# Nanobody design against a DUF2147 domain-containing protein

This site asked a binder to cover aromatic side chains while also accommodating the polar and charged groups among them. It spanned strands and loops of a DUF2147 domain-containing protein from unclassified Alphaproteobacteria. All structures and binding outcomes here were computed, and none was measured.

Target sequence: MRWLLAAFLLTAAPAQAAPSYIVGTWFGHGQPEDKSSIYIDRMRADGTWQGEYRACSKGKSSGDQIQTGRWKLDGDILTLGVETVGGQFWPRTDTYKMLAHSATAQKYLSIGRNFVYTPQRVADDFKMPSCELTS

Starting nanobody: QVQLVESGGGLVQAGGSLRLSCAASGRISSNRNDGWFRQAPGKEREFVAVVNWGSGSTDYAHSVKGRFTISRDNAKNTVYLQMNSLKPEDTAVYYCAVLEFPDPGLAKEYWGQGTQVTVSS

Predicted complex (target, then binder):
Amino acid sequence: MRWLLAAFLLTAAPAQAAPSYIVGTWFGHGQPEDKSSIYIDRMRADGTWQGEYRACSKGKSSGDQIQTGRWKLDGDILTLGVETVGGQFWPRTDTYKMLAHSATAQKYLSIGRNFVYTPQRVADDFKMPSCELTS
Amino acid sequence: QVQLVESGGGLVQAGGSLRLSCAASGRISSNRNDGWFRQAPGKEREFVAVVNWGSGSTDYAHSVKGRFTISRDNAKNTVYLQMNSLKPEDTAVYYCAVLEFPDPGLAKEYWGQGTQVTVSS
Repeated sequence: MRWLLAAFLLTAAPAQAAPSYIVGTWFGHGQPEDKSSIYIDRMRADGTWQGEYRACSKGKSSGDQIQTGRWKLDGDILTLGVETVGGQFWPRTDTYKMLAHSATAQKYLSIGRNFVYTPQRVADDFKMPSCELTS
Repeated sequence: QVQLVESGGGLVQAGGSLRLSCAASGRISSNRNDGWFRQAPGKEREFVAVVNWGSGSTDYAHSVKGRFTISRDNAKNTVYLQMNSLKPEDTAVYYCAVLEFPDPGLAKEYWGQGTQVTVSS
């Protein structure tokens, strides 16, 4: 009597792409005309994104906002698919050209606004700093 | 100081068409999205359509895709919603809205007063 081999389906786990360098939390300053603004971008490995923004004026916050959505990086082109702004569904696409990166910093061009940003990598539990610390 | 004024609402039979207009006044950056939202009685306000002012890129709620078209006239600072093949479930107050977005930075919203659209069966 032949022993029936139970076919063990050894499904190879799908090869996981190495995490993108962009995964993590980044802290930076806003555009030149709003350079008292500060932001945190939380880029998650599952392709979700959260942006936290604080406007600072004379060392005090004059407004805070959270935006949410998804990110995709194709070569050096980062696409943010923004989904919510302050809790309201507002779909838009923002596009950036990634110019340079290291373990602790990145540099990117906002294509639509023609500005270059240089945020720093921070810990994933980094909290938005007070405006006094950024003045 | 920014004001948004909707017009073109009204009563229409199912299968009919309406064109909404939203004229903006005051200073608004070209770094913005112009959009239409709607709210039916007893429901939350929902997204309908959006256009990026700079690129002209558009997006639509699934329920209106293929029937509604958003467009803009940059010279008149005006956005339009062409609504075709209207259904009773399209009955709502329609709001135009503008999202100004510095990048990165706080986005700022402006809302119109709304215009009623009623679709009779």

Initially, the binder's Asn33, Phe37, Val50, Ala97, Leu99 and Glu109 surrounded target Trp90. In CDR3, Pro104 lay against target Gly30, Tyr39 and Tyr117, and Leu106 against target Tyr53 and its neighbours. Numbering is sequential along each chain. Each step altered the reference, meaning the best design so far, and was compared with it.

Step 1. V50M, V98D and D103W together were predicted to impair binding severely. Binder Trp103 reached target Trp49, Leu80 and Tyr96, but Met50 only grazed target Trp90, where valine had packed. Hydrogen bonds to target Trp90, Pro91 and Arg113 disappeared, suggesting that fitting the large indole disturbed the rest of the interface.

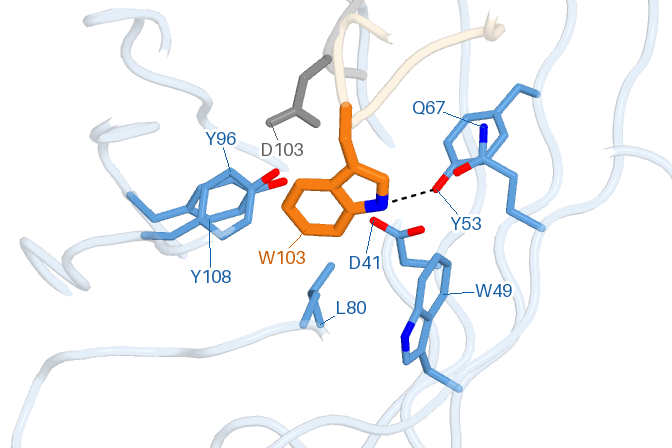
D103W, with the old side chain gray and the new one orange, near target Trp49, Tyr53, Leu80 and Tyr96 in blue. In every panel, a dashed line is a polar contact in that particular model; the text follows the consensus of the predictions, so the two can differ.

Step 2. A97G and P104S left predicted binding about the same and were not kept. Gly97 gave up the packing on target Trp90, and Ser104 that on target Gly30, Tyr39 and Tyr117. Binder Trp111 gained contact with target Trp90, which may have compensated.

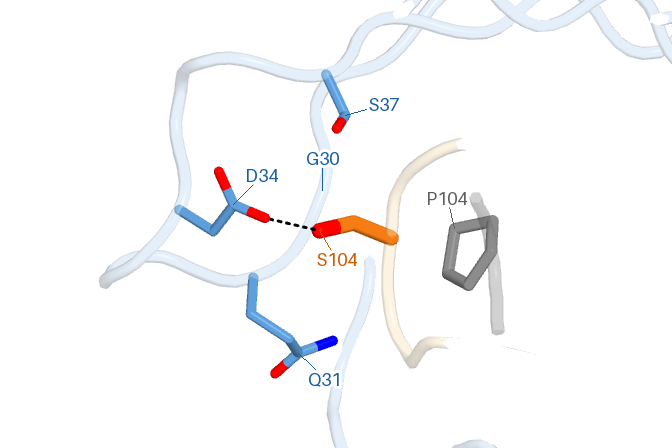
P104S near target Gly30, Gln31, Asp34 and Ser37, with the old binder laid onto the new pose.

Step 3. The variant carrying N31S, G35D and V50I greatly underperformed in silico. Asp35 hydrogen-bonded to target Trp90, but binder Glu109 lost its bond to that ring, and Asn33 and Ile50 did not pack there. A carboxylate in place of glycine may have crowded the existing partners.

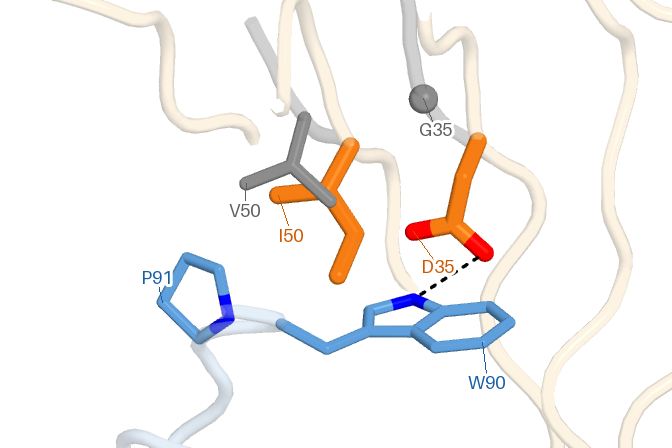
V50I and G35D beside target Trp90 and Pro91.

Step 4. D103G, G105Y and E109K were predicted to impair binding sharply. No reliable binding arrangement emerged, so the new contacts could not be read. The charge reversal removed the carboxylate that had bonded to target Trp90, and tyrosine may have been too large where Gly105 had skimmed target Tyr53.

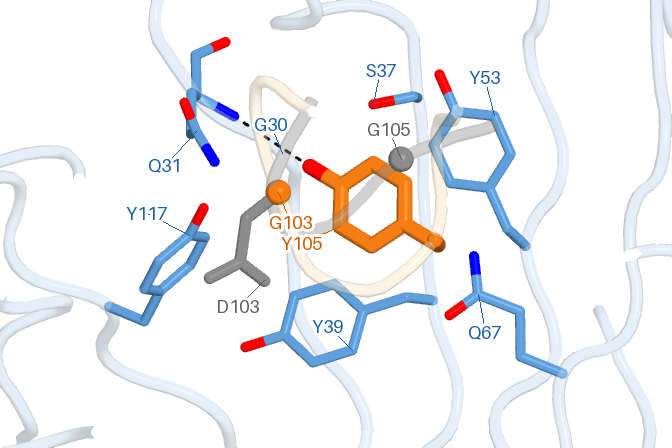
G105Y and D103G with target Gln31, Tyr53, Gln67 and Tyr117.

Step 5. With G105S, L106H and A107K, the design fell far below the reference in silico. Its position on the target was uncertain. Leu106 had covered target Tyr53 and Ala55, a patch that plausibly suited the more polar histidine less well, although any of the replacements could have contributed.

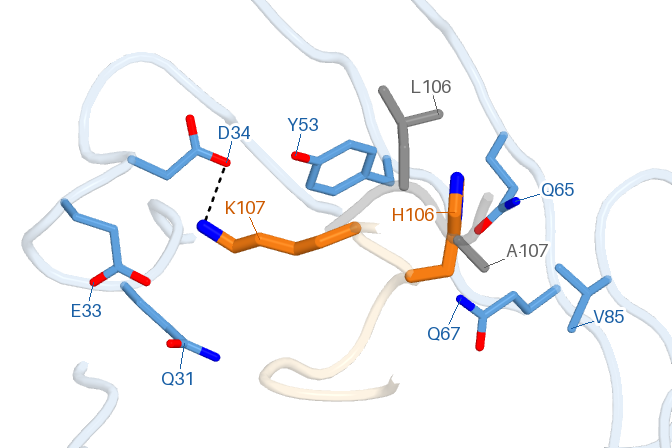
L106H and A107K with target Tyr53, Gln65, Gln67 and Val85.

Step 6. Combining L99F, D103E and P104I was predicted to impair binding greatly. Leu99 had rested on target Val85 and Trp90, and Pro104 on target Tyr39 and Tyr117. Every replacement added bulk, so crowding was possible, but the modelled complex was too uncertain to show it.

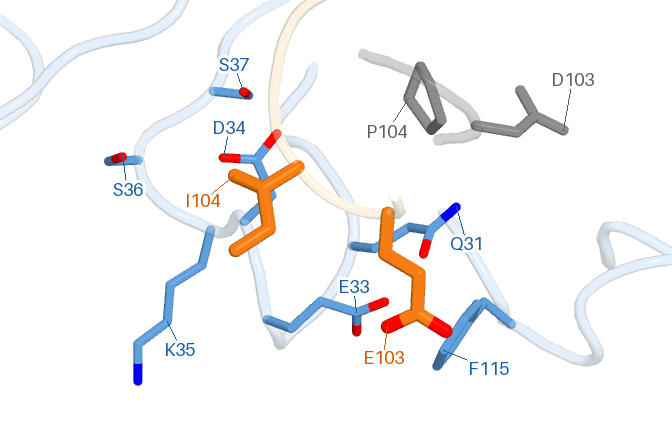
D103E and P104I near target Gln31, Asp34, Ser37 and Phe115, with the variant laid onto the earlier design's pose.

Step 7. D103H, P104F and A107I underperformed by a wide margin in silico. Again the binder could not be placed with confidence. Phenylalanine may not have fitted where proline had approached target Gly30, though its effect was not isolated.

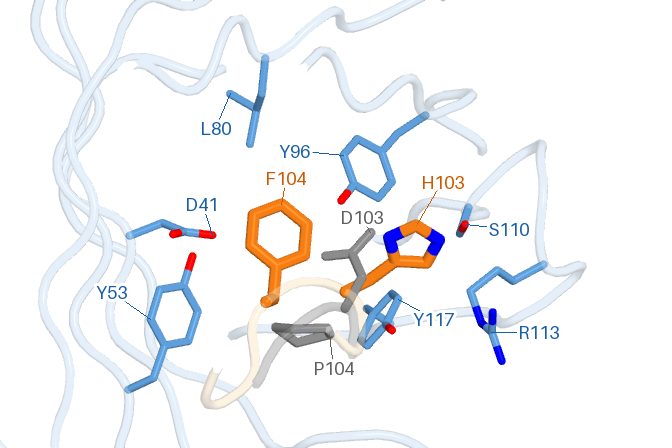
D103H and P104F with target Tyr53, Tyr96, Arg113 and Tyr117.

Step 8. G35Y, P102G and G105L were predicted to impair binding. Tyr35 packed against target Trp90 and Pro91, and Leu105 against target Tyr53, where the glycines had made little contact. However, binder Asn33 and Val50 lost their packing on target Trp90, so tyrosine seemed to displace contacts as it added its own.

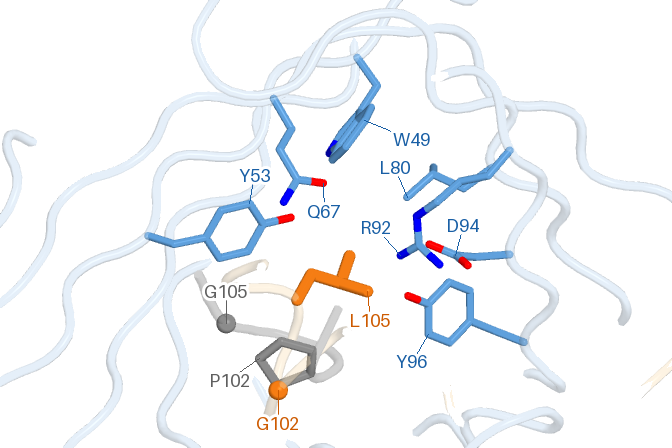
G105L and P102G with target Tyr53, Gln67 and Arg92.

Step 9. In silico, N31H, V98Y and A107I underperformed the reference. His31 gained packing on target Arg113, and Ile107 reached target Val85 while keeping the backbone bond to target Gln65. Meanwhile binder Leu99 left that valine, and Asn33 and Glu109 lost interactions with target Trp90, which perhaps outweighed the gains.

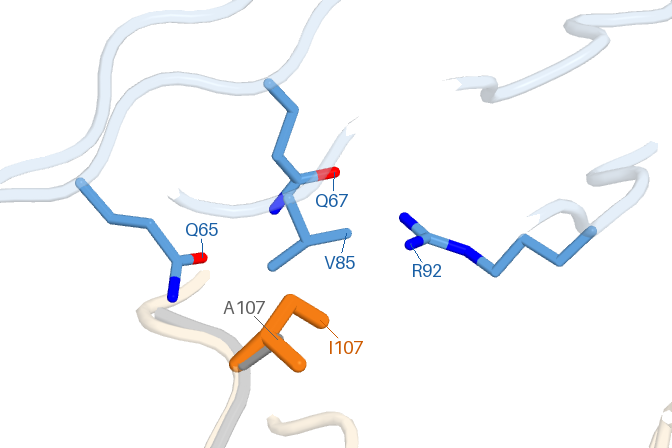
A107I beside target Gln65, Gln67, Val85 and Arg92.

Step 10. The pair L99V and D103Y was predicted to impair binding. The shorter Val99 still met target Trp90 but no longer packed on target Val85. Tyr103 made only glancing contacts in return, and binder Phe101 lost its backbone bond to target Arg113.

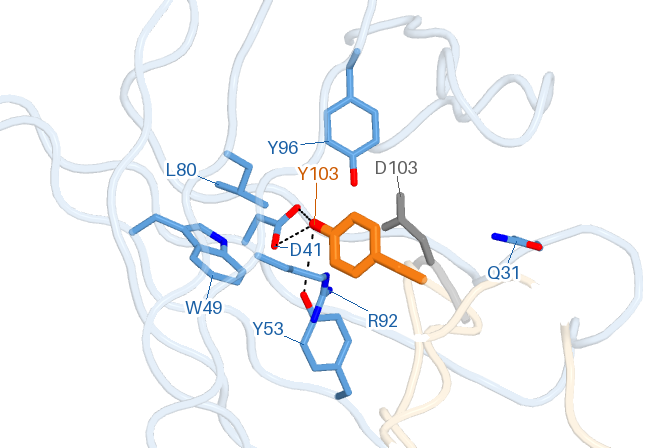
D103Y with target Gln31, Trp49, Tyr53 and Tyr96.

Step 11. G35D, L99V and D103S heavily underperformed in silico, yielding no dependable model of the complex. Placing a charge beside target Trp90 while shortening a leucine that had covered it may have been costly. Both G35D and L99V had appeared in earlier unfavorable combinations, though never alone.

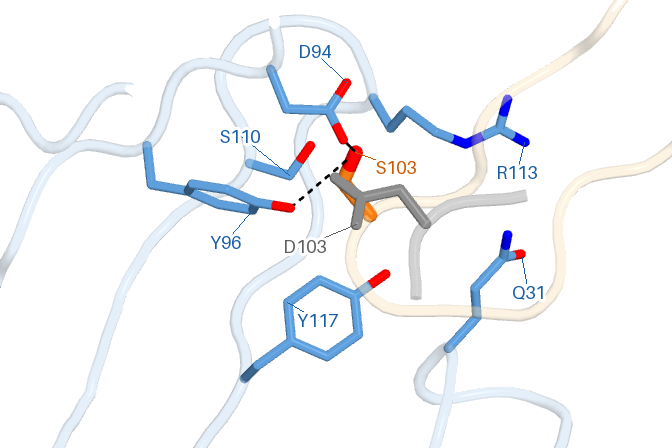
D103S with target Gln31, Arg113 and Tyr117.

Step 12. L99Q and A107V were predicted to improve binding, and this design became the reference. Val107 retained alanine's backbone bond to target Gln65 and added packing on target Val85, while Gln99 packed only against target Trp90. Valine thus appeared to take over part of Leu99's role. Binder Asn33, Val50 and Glu109 lost interactions with target Trp90, much as in step 9, so contacts alone did not explain the opposite outcomes.

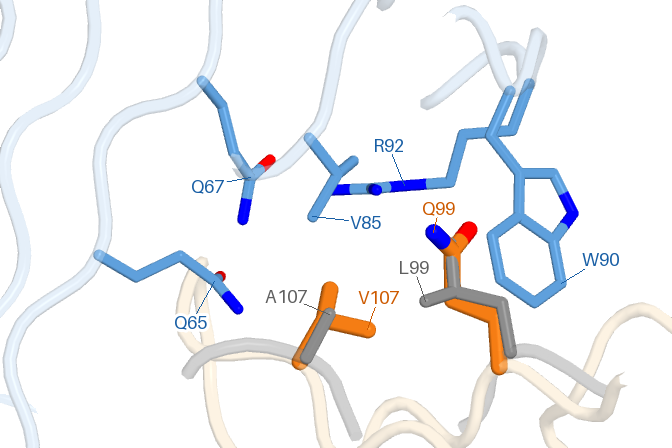
A107V and L99Q beside target Gln65, Val85 and Trp90.

Step 13. Adding N31I, P102I and P104G gave a design that outperformed the reference in silico and replaced it. The Ile102 backbone bonded to target Arg113, and Gly104 traded proline's packing for a backbone bond to target Tyr117. Binder Gly105 also gained a bond to target Arg92, while position 31 stayed peripheral. Proline restricts the backbone and lacks an amide hydrogen, so its removal may have let the loop settle against polar partners.

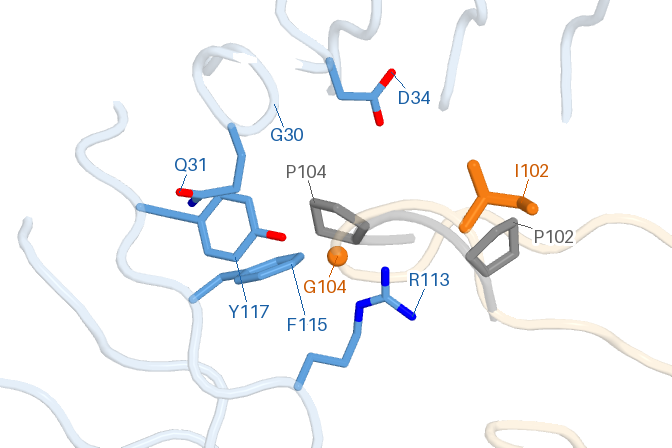
P104G and P102I with target Gly30, Arg113, Phe115 and Tyr117.

Step 14. D103Y with E109M was predicted to impair binding severely. Asp103 had by now formed hydrogen bonds to target Ser37, Tyr117 and the Gln31 backbone, whereas tyrosine merely leaned on target Asp34. Met109 still packed on target Trp90, making the lost polar network the likelier cause, although binder Arg45 and Trp111 also lost contacts.

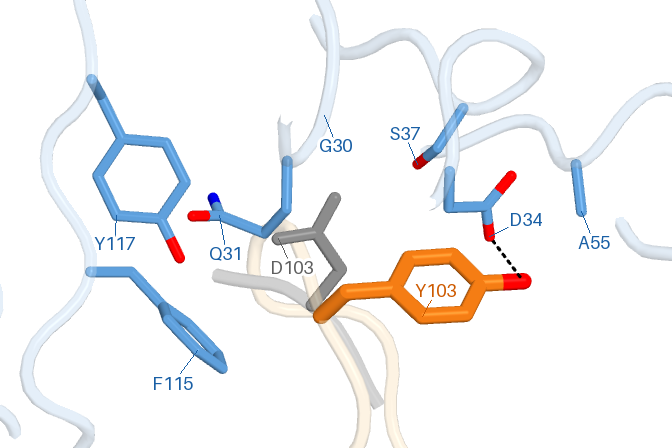
D103Y near target Gln31, Asp34, Ser37 and Tyr117.

Step 15. D59E, V98I and I102F roughly matched the reference in silico and were not carried forward. Glu59 moved into contact with target Pro91, while Phe102 lacked isoleucine's backbone bond to target Arg113. Position 98 remained marginal, and the gains and losses may have cancelled.

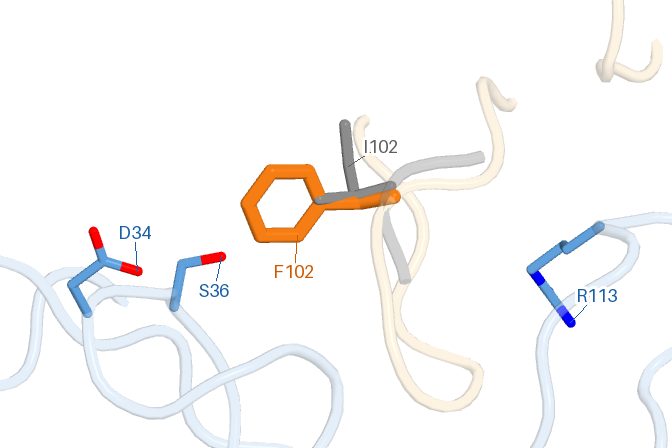
I102F near target Asp34, Ser36 and Arg113.

Step 16. For V50L, G105T and L106I, the prediction was greatly impaired binding, without a trustworthy placement. Gly105 had bonded through its backbone to target Gln67 and Arg92, and Leu106 had covered target Tyr53 and Gln65. Adjacent beta-branched residues may have prevented that loop conformation.

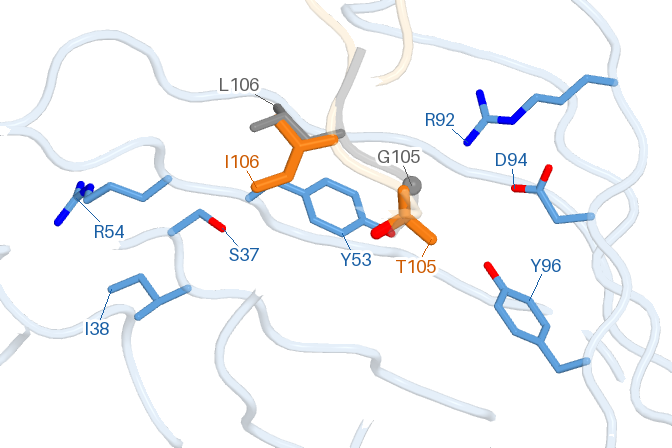
G105T and L106I with target Ser37, Tyr53 and Arg92.

Step 17. R32D, G54N and E109S outperformed the reference in silico and were kept. Arg32 had made no lasting contact, but Asp32 formed a salt bridge with target Arg113, plausibly outweighing repulsion from target Asp94. Ser109 stayed against target Trp90, to which binder Asn33 gained a hydrogen bond, and Asn54 remained outside the interface. The gain came despite the loss of binder Ile102's bond to target Arg113.

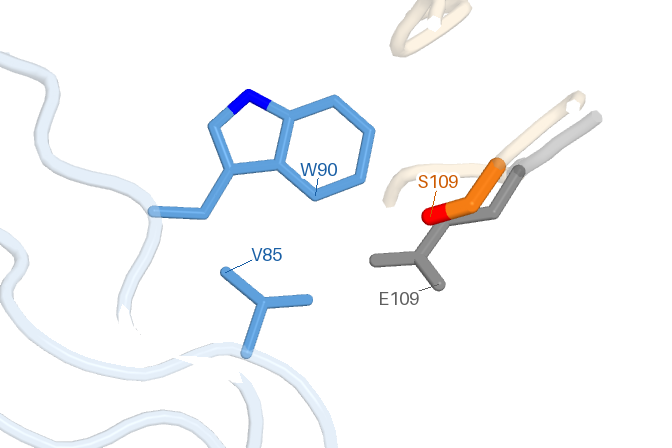
E109S beside target Val85 and Trp90.

The step 17 design was the best overall and far outperformed the start in silico, with a confidently predicted interface. It carried L99Q and A107V from step 12, N31I, P102I and P104G from step 13, and R32D, G54N and E109S.

Final nanobody: QVQLVESGGGLVQAGGSLRLSCAASGRISSIDNDGWFRQAPGKEREFVAVVNWNSGSTDYAHSVKGRFTISRDNAKNTVYLQMNSLKPEDTAVYYCAVQEFIDGGLVKSYWGQGTQVTVSS

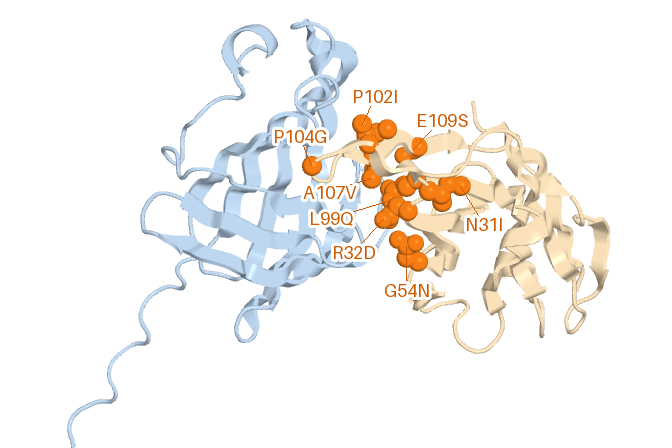
The final complex, with the target pale blue, the binder pale orange and side chains that differ from the start as orange spheres.

Because replacements always came in groups, preferences at single positions remained inferences. The predictions favored enclosing target Trp90 with the binder's aromatic Phe37 and Trp111, small Ala97, and polar Asn33, Gln99 and Ser109. Alongside, binder Arg45 bonded to target Gln88, and Phe47 covered target Phe89 and Pro91. Target Arg113 was suited by an acidic residue at binder position 32 and by the ring of Phe101.

In CDR3, the predictions favored a short hydrogen-bonding aspartate at 103, glycines at 104 and 105 offering their backbones, leucine at 106 against target Tyr53, and valine at 107 with its backbone bonded to target Gln65. They disfavored every combination that replaced binder Asp103, Gly105 or Leu106, put a bulky hydrophobic residue at 104, or enlarged Gly35 or Val50 beside the target's Trp90.